Side-chain substitutions in a minibinder against a Sel1 repeat protein

The binder covers a surface of short helices and loops on a Sel1 repeat-containing protein from Morganellaceae. One side of this surface is an early stretch of the chain with exposed aromatic and proline side chains. The other is a group of helices bearing leucines, a tyrosine and several charged residues.

Target sequence: MNIFIIKNNRIAFISLFLFLFQPIPSYSESPNKCFAGTKSFTVCESLAKQGDDEALLTLGYLYEAGLGVEKNTVAAEKIYQNLADKNNKEGFNLLARLKATQGKKEEAIRLYQKAIDLGSSAALYNLGIL

Starting binder, a minibinder of 63 residues: MEYPDEVAELAEELAEFAKEKGYEVPEEIAALYFISAFVRGEPLGDLTDEELEEIAKFIIAEQ

Predicted structure:
């Protein structure tokens, strides 16, 4: 099953996965340990230093977007590369997305494919809308 | 700002919901909340009013 639901099919994408997965759709139960309102960058940085890779992934995105810290895509790329080196599927996915925003489409496709091979459904969606 | 469209849409929806209830939840703070699901590769979906209220209360309590 390799049908990409392109563009404004966020609902169709979700519907396809609802038949295969019944995730608990409660964003209030289990936010990332990094979320602390305006202190989220500081908390995320501390957890990442303690070896929390999910926090490290989030920290990379905070740098990319400039949320609670001055935007720094170089720092974000280094973080995503570090996670990708550990075979973290979402590290590959976010690195690919960053490369795509920089106009490096061929590199982004290769990185998305690696994330997909590791089981990233987010990367499958992102490749489809590229 | 380079939010994914999914995060931006949910953040805007939450901020608008909170405003209608008399709460102040800046869109930037709401976006921070949804980023964790995005970076984990979790599907982002439509939220019910109950879910929106729970998230808004959580964000305000964390302020």
């Amino acid at each position: 099953m390799n049908i990409f639901i392109i563009k404004n099919n966020r609902i169709a994408f979700i519907s396809l996965f609802l038949f295969l997965f019944q995730p608990i759709p409660s964003y209030s139960e289990s936010p990332n340990k990094c979320f602390a309102g305006t202190k989220s960058f500081t908390v995320c940085e501390s957890l990442a230093k303690q070896g929390d890779d999910e926090a490290l992934l989030t920290l990379g995105y905070l740098y990319e977007a400039g949320l609670g810290v001055e935007k720094n895509t170089v720092a974000a790329e280094k973080i995503y590369q570090n996670l990708a080196d550990k075979n973290n599927k979402e590290g590959f996915n976010l690195l690919a997305r960053l490369k795509a925003t920089q106009g490096k489409k061929e590199e982004a496709i290769r990185l998305y494919q690696k994330a997909i091979d590791l089981g990233s459904s987010a990367a499958l969606y992102n490749l489809g809308i590229l | 700002m380079e939010y994914p469209d999914e995060v931006a849409e949910l953040a805007e929806e939450l901020a608008e919901f909170a405003k209608e209830k008399g709460y102040e939840v800046p869109e930037e703070i709401a976006a921070l909340y949804f980023i964790s699901a995005f970076v984990r590769g979790e599907p982002l979906g439509d939220l019910t009013d109950e879910e929106l209220e729970e998230i808004a209360k959580f964000i305000i309590a964390e302020q």

At the outset, the binder's second helix lies across target Pro31, Phe35 and Tyr61, and its third helix also reaches Phe35. Its N-terminal loop sits by target Tyr61 and Arg97, and the loop after its second helix runs along target Tyr27. All structures and effects on binding described here are computed predictions, not laboratory measurements. Each variant is made from, and compared with, the template, the most favorable design up to that point.

1. G45Y, in the loop after the second helix, is predicted to be harmless but brings no gain, so the template is unchanged. The backbone of binder Gly45 hydrogen-bonds to target Tyr27, whereas the new tyrosine rests against target Ile3. One interaction appears to offset the other.

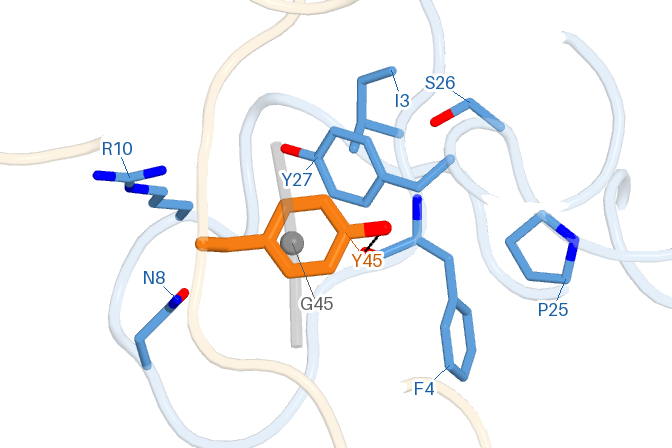
G45Y near target Ile3 and Tyr27, with the old side chain gray, the new one orange and target residues blue. Here and below, any dashes link polar atoms that lie close in one sampled model; the discussion ignores those that don't recur across predictions.

2. With G45S and E54F, the binder is predicted to bind worse, and neither is kept. In the template, Gly45 bonds to target Tyr27, and Glu54 of the third helix only grazes target Ser26. The variant cannot be placed reliably, leaving the responsible substitution unidentified.

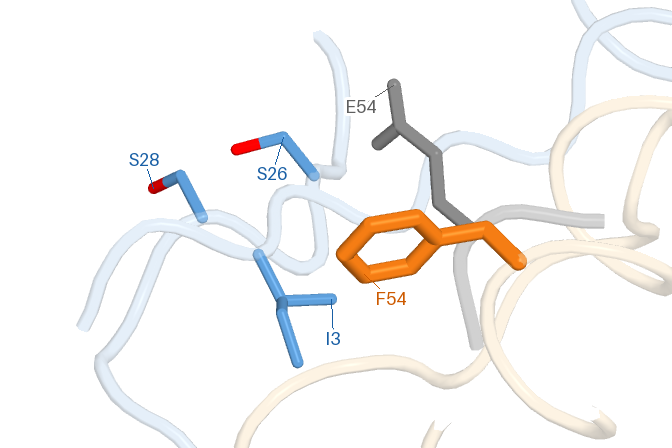
E54F with target Ile3, Ser26 and Ser28.

3. E6Q and A37V together improve the modelled interface and enter the template. In the first helix, Gln6 settles against target Tyr125, which the glutamate scarcely reached. In the second, Val37 meets target Tyr27, Ser30 and Pro31, where alanine only skimmed Tyr27, and neighboring Ser36 forms a new backbone-to-backbone hydrogen bond with target Asn32. Valine plausibly fills spare room, but either substitution could account for the gain.

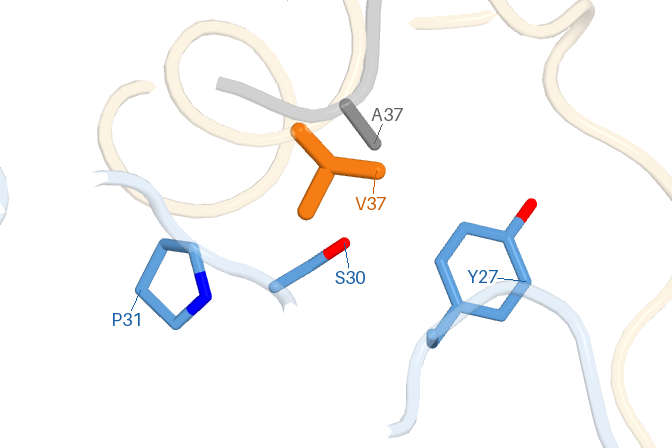
A37V with target Tyr27, Ser30 and Pro31.

4. The pair V39M and G45Y is predicted to destabilize the complex and is discarded. Binder Val39 lies against target Leu57 and Thr58, and Gly45 still bonds to Tyr27, but the variant has no dependable placement. Since G45Y was harmless on the earlier template, suspicion falls on methionine, which may be too long for this site.

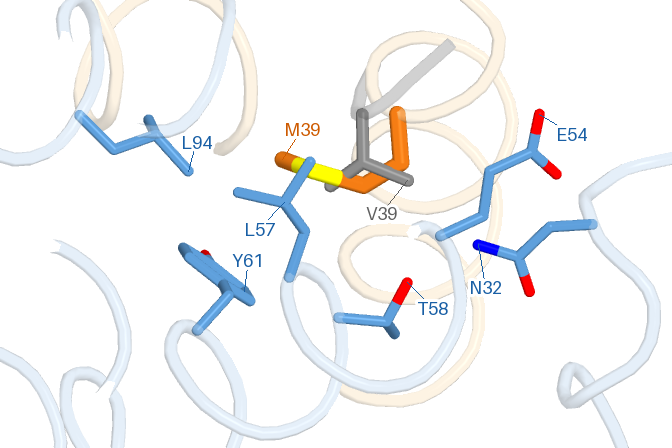
V39M with target Glu54, Leu57, Thr58 and Tyr61.

5. Combining I29L with I35E gives a binder predicted to bind much worse, and the template stands. In the second helix, Ile29 fits against target Phe35, Gly37 and Thr38, and Ile35 against Tyr61. No credible complex emerges for the variant. A charge beside the target's ring could be costly, as could leucine's different branching.

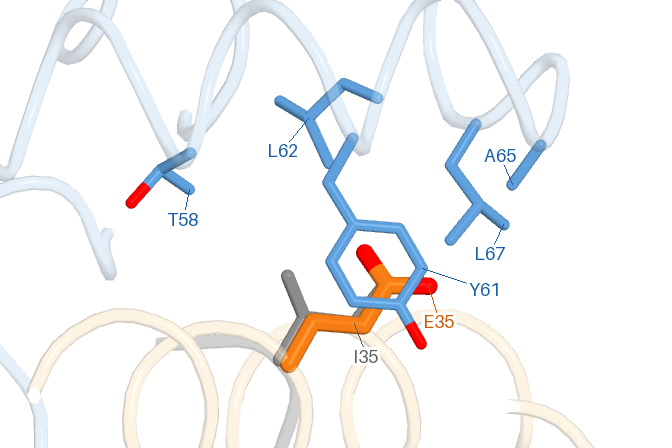
I35E overlaid on the template's pose, near target Tyr61, Leu62 and Leu67.

6. Y33K alone is predicted to be very harmful and is rejected. Binder Tyr33, in the second helix, covers target Pro31 and Phe35, and without it the binding mode becomes uncertain. Proline and phenylalanine rings both pair well with an aromatic face, which a flexible, charged lysine presumably cannot imitate.

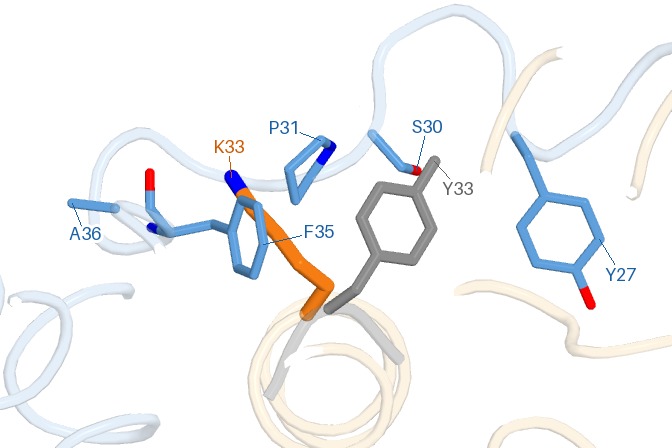
Y33K overlaid on the template's pose, near target Pro31 and Phe35.

7. L47K with E62V is predicted to stabilize the complex, and both are carried forward. The loop residue Leu47 leaned on target Tyr27, whereas Lys47 forms a salt bridge with target Glu29. Near the C-terminus, Val62 keeps the glutamate's contact with target Phe35 and adds Ala36. Charge now meets opposite charge, and a nonpolar side chain meets a nonpolar patch, although the two contributions cannot be separated.

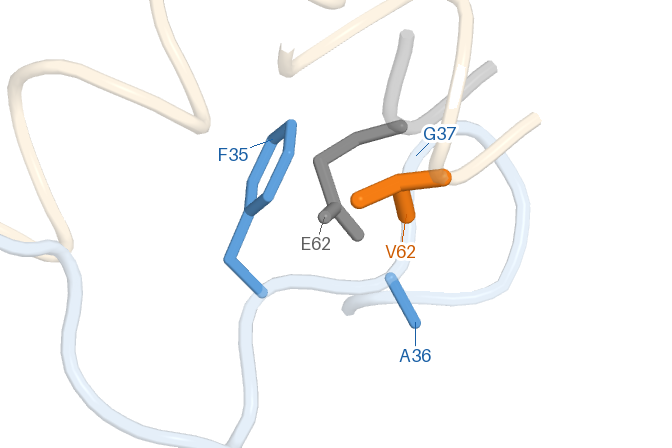
E62V with target Phe35, Ala36 and Gly37.

8. When I35P and F58I are introduced, the modelled interface deteriorates sharply, and both are dropped. In the template, Ile35 contacts target Tyr61, and Phe58 of the third helix shares target Pro31 and Phe35 with binder Tyr33. The variant finds no convincing position. Proline may disrupt the second helix, and isoleucine removes an aromatic face.

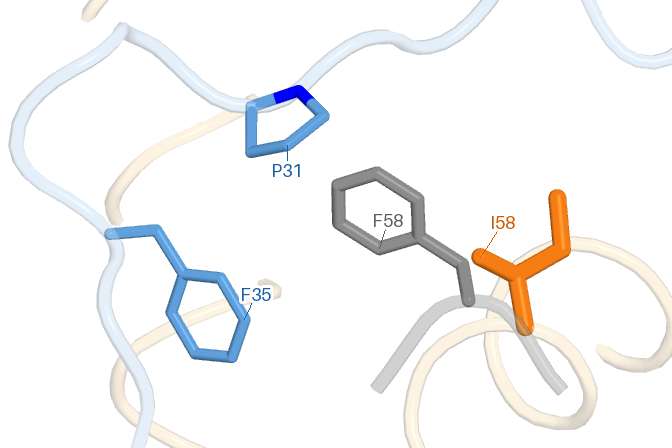
F58I overlaid on the template's pose, near target Pro31 and Phe35.

9. V37H is predicted to bind worse, so valine stays. Histidine touches the same target residues, Glu29 and Pro31, but binder Ser36 loses its backbone-to-backbone hydrogen bond with target Asn32, and Arg40 its bond to target Ser30. The larger ring may nudge the helix away from this segment.

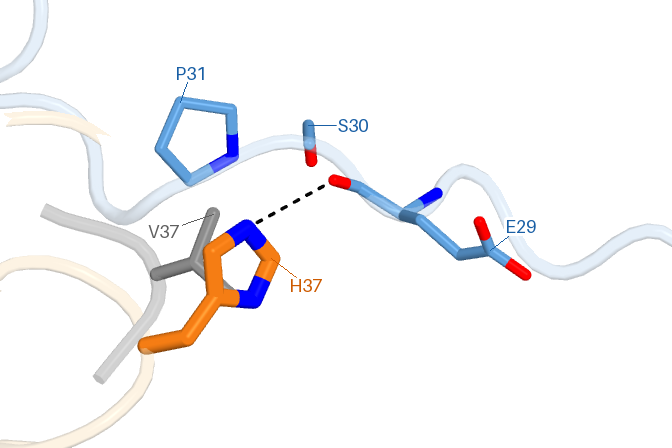
V37H with target Glu29, Ser30 and Pro31.

10. E51A, in the third helix, is predicted to be harmful and is not retained. Binder Glu51 has no consistent partner on the target, and alanine merely brushes target Ile24 and Tyr27. Binder Arg40 loses its bond to target Ser30, but other contacts form, so the interface offers no clear explanation.

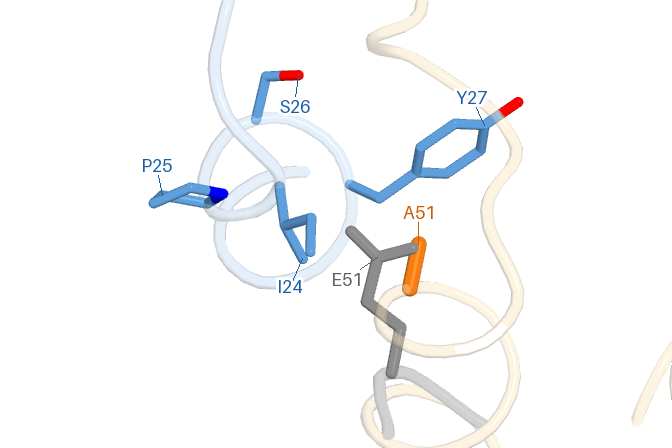
E51A with target Ile24, Pro25 and Tyr27.

11. Three adjacent substitutions, Y33M, F34H and I35T, are predicted to destabilize the complex severely, and none is adopted. They replace the binder's partners for target Pro31, Phe35 and Tyr61, along with Phe34, which has no lasting target contact here. The variant's placement is unresolved. Loss of the Tyr33 ring could suffice, though it is not isolated.

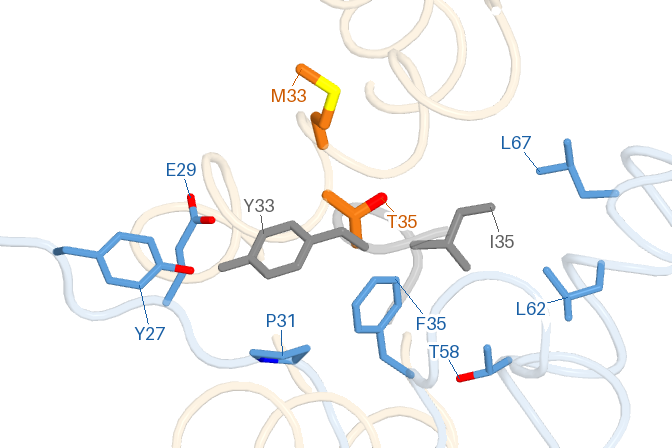
Y33M and I35T overlaid on the template's pose, near target Pro31, Phe35 and Leu62.

12. With E2S in the N-terminal loop, the modelled interface deteriorates, and the template keeps glutamate. Binder Glu2 holds no regular contact, and serine only just reaches target Arg97. The losses lie elsewhere: binder Phe38 leaves target Tyr61, and Arg40 gives up hydrogen bonds to target Ser30 and Pro31. The effect therefore seems indirect.

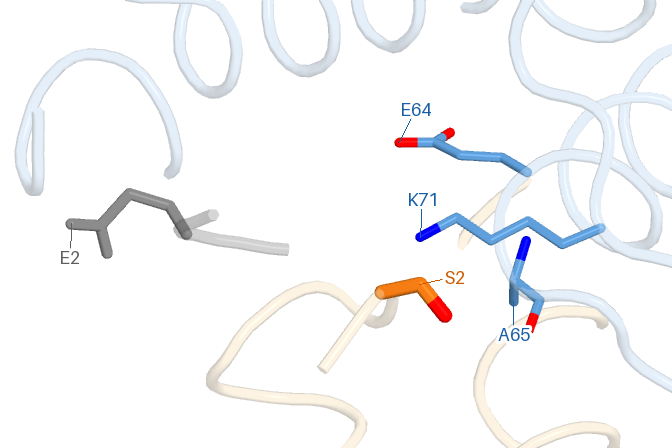
E2S, with the old binder overlaid on the new pose, near target Glu64, Ala65 and Lys71.

13. A variant carrying Y3F, Y33H and E42D is predicted to bind far worse and is set aside. In the template, Tyr3 sits against target Tyr61, Arg97 and Ala122, Tyr33 covers Pro31 and Phe35, and Glu42 lightly touches Ser28 and Glu29. No trustworthy arrangement results. Histidine's smaller, more polar ring may be a poor replacement for Tyr33, but the other changes could contribute.

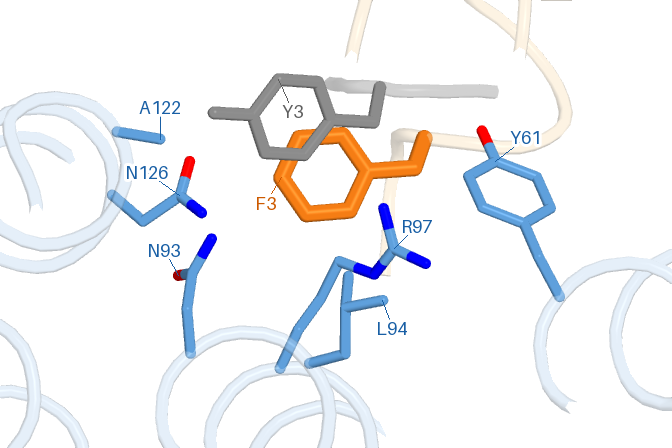
Y3F overlaid on the template's pose, near target Tyr61, Arg97 and Ala122.

14. P4R is predicted to be helpful and joins the template. Binder Pro4 rested on target Tyr61 and Arg97, yet arginine makes no stable contact at all. Its neighbors gain instead: Tyr3 hydrogen-bonds to target Arg97 and reaches Thr101, and Gln6 hydrogen-bonds to target Asn126. Removing the rigid proline probably lets the N-terminal loop settle more favorably.

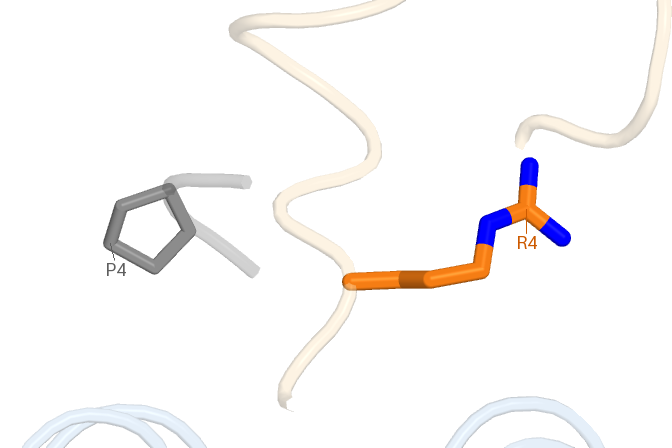
P4R, with the old binder overlaid on the new pose and no target residue near enough to draw.

15. With E9H, I35Q and F38A, the binder is predicted to bind much better, and this becomes the template. His9, in the first helix, gains only a glancing contact with target Ile129. Gln35 keeps the isoleucine's contact with target Tyr61 but not Leu62. Phe38 was lodged among target Tyr61, Leu94, Arg97 and Asn126, whereas alanine hardly reaches Glu90. The whole binder shifts, and its Tyr3 leaves target Arg97 and Thr101 to hydrogen-bond with Tyr112 and the Asn126 backbone. Removing the bulky ring may permit this reseating, but no single substitution can be credited.

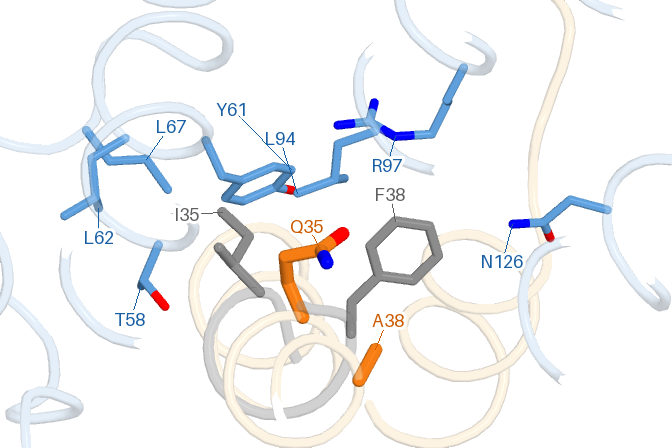
I35Q and F38A with target Tyr61, Leu62, Leu94 and Arg97.

16. Y33I together with F58V is predicted to be strongly harmful, leaving the template as it is. Both original rings cover target Pro31 and Phe35, and Tyr33 now also hydrogen-bonds to the backbone of target Glu29. The variant lacks a well-defined complex, suggesting that smaller aliphatic side chains cannot replace this aromatic pair.

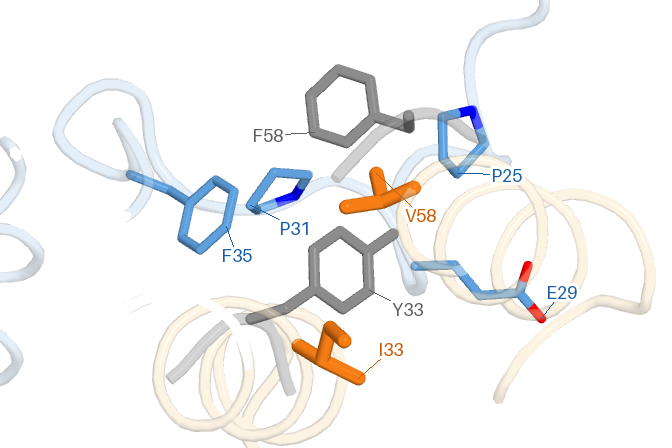
Y33I and F58V overlaid on the template's pose, near target Glu29, Pro31 and Phe35.

17. The modelled interface deteriorates greatly with V37D, E51N and E54F, and all are discarded. Binder Val37 nestles against target Glu29, Ser30 and Pro31, while Glu51 stays clear of the target and Glu54 only grazes Pro23. The variant's position is uncertain. Aspartate could be repelled by target Glu29, but changes at binder positions 51 and 54 also featured in earlier unfavorable variants.

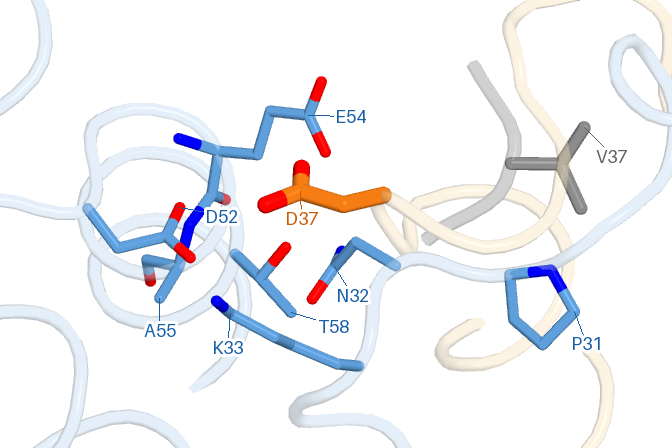
V37D overlaid on the template's pose, near target Pro31, Asn32 and Glu54.

18. Y33V and V37I are predicted to destabilize the complex markedly, so neither is kept. These binder positions lie a helical turn apart, both facing target Glu29 and Pro31, and the variant cannot be positioned with confidence. Valine lacks tyrosine's ring and hydroxyl, a likely cost that obscures whether isoleucine is tolerated at position 37.

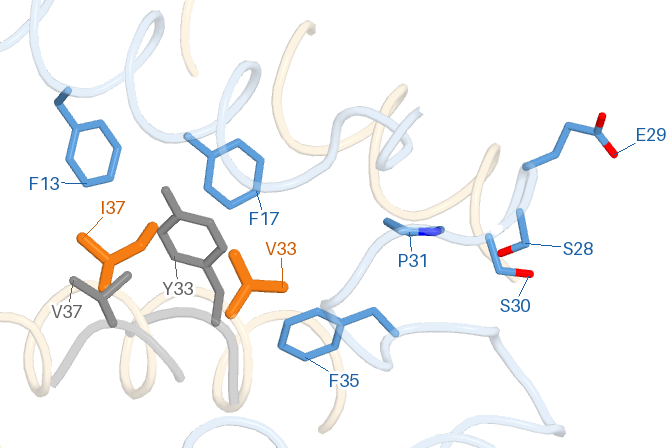
V37I and Y33V with target Glu29, Ser30, Pro31 and Phe35.

19. Y3L, Y33T and S36F yield a binder predicted to bind much worse, and the template is retained. Its Tyr3 lies among target Ala100, Tyr112, Ile129 and Leu130, while Tyr33 and Ser36 both meet Pro31 and Phe35. No reliable complex is obtained. The tyrosines' hydroxyls are lost, and phenylalanine may crowd the close backbone approach of binder Ser36 to target Asn32.

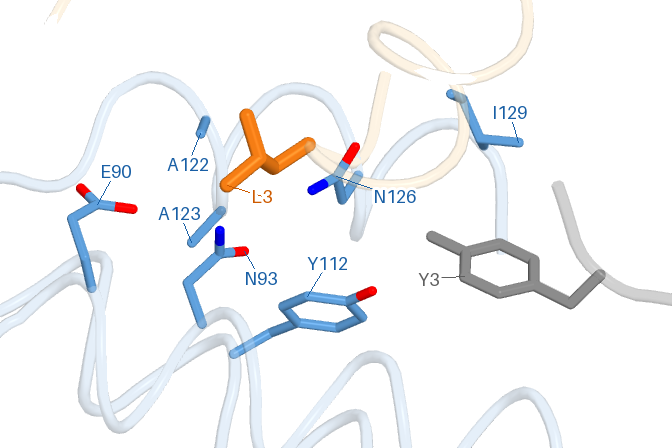
Y3L overlaid on the template's pose, near target Tyr112, Asn126 and Ile129.

The best design overall is variant 15, which carries P4R, E6Q, E9H, I35Q, A37V, F38A, L47K and E62V. It is predicted to bind much better than the starting binder, and its interface is modelled with confidence.

Final sequence: MEYRDQVAHLAEELAEFAKEKGYEVPEEIAALYFQSVAVRGEPLGDKTDEELEEIAKFIIAVQ

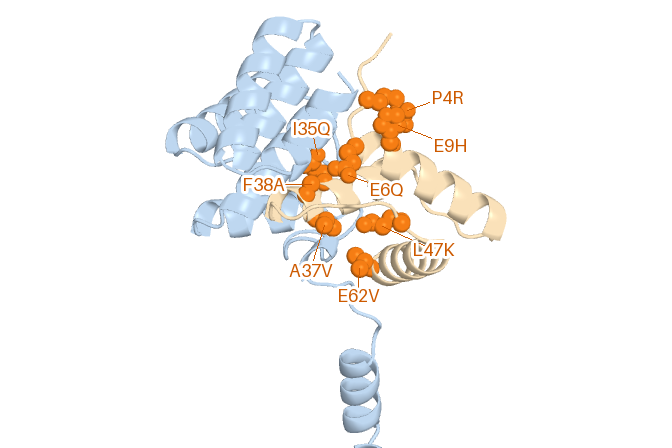
The final complex, with the target pale blue, the binder pale orange and side chains that differ from the start as orange spheres.

The predictions favor, above all, aromatic and nonpolar cover for target Pro31 and Phe35. Binder Tyr33 is the best-supported requirement, since every variant replacing it is predicted to be far worse, although only lysine was tested alone. Phe58, Ile29, Ile59 and Val62 complete that cover. Beside it, compact side chains at binder positions 36, 37 and 39 appear to suit the close approach to target Pro31 and Asn32.

Further along, the favored arrangement has binder Leu32 and Gln35 against target Tyr61, a small residue at position 38, and Tyr3 and Gln6 hydrogen-bonding around target Tyr112 and Asn126. Salt bridges join binder Asp5, Arg40 and Lys47 to target Arg97, Glu54 and Glu29, respectively.

The predictions disfavor proline relative to arginine at binder position 4, histidine at position 37, and replacing Glu2 with serine or Glu51 with alanine, despite those glutamates' lack of regular target contact. On the weaker evidence of combined substitutions, they also argue against methionine at 39, phenylalanine at 54, aliphatic replacements for Phe58, and proline or an acidic residue where the second helix faces the target at 35 and 37.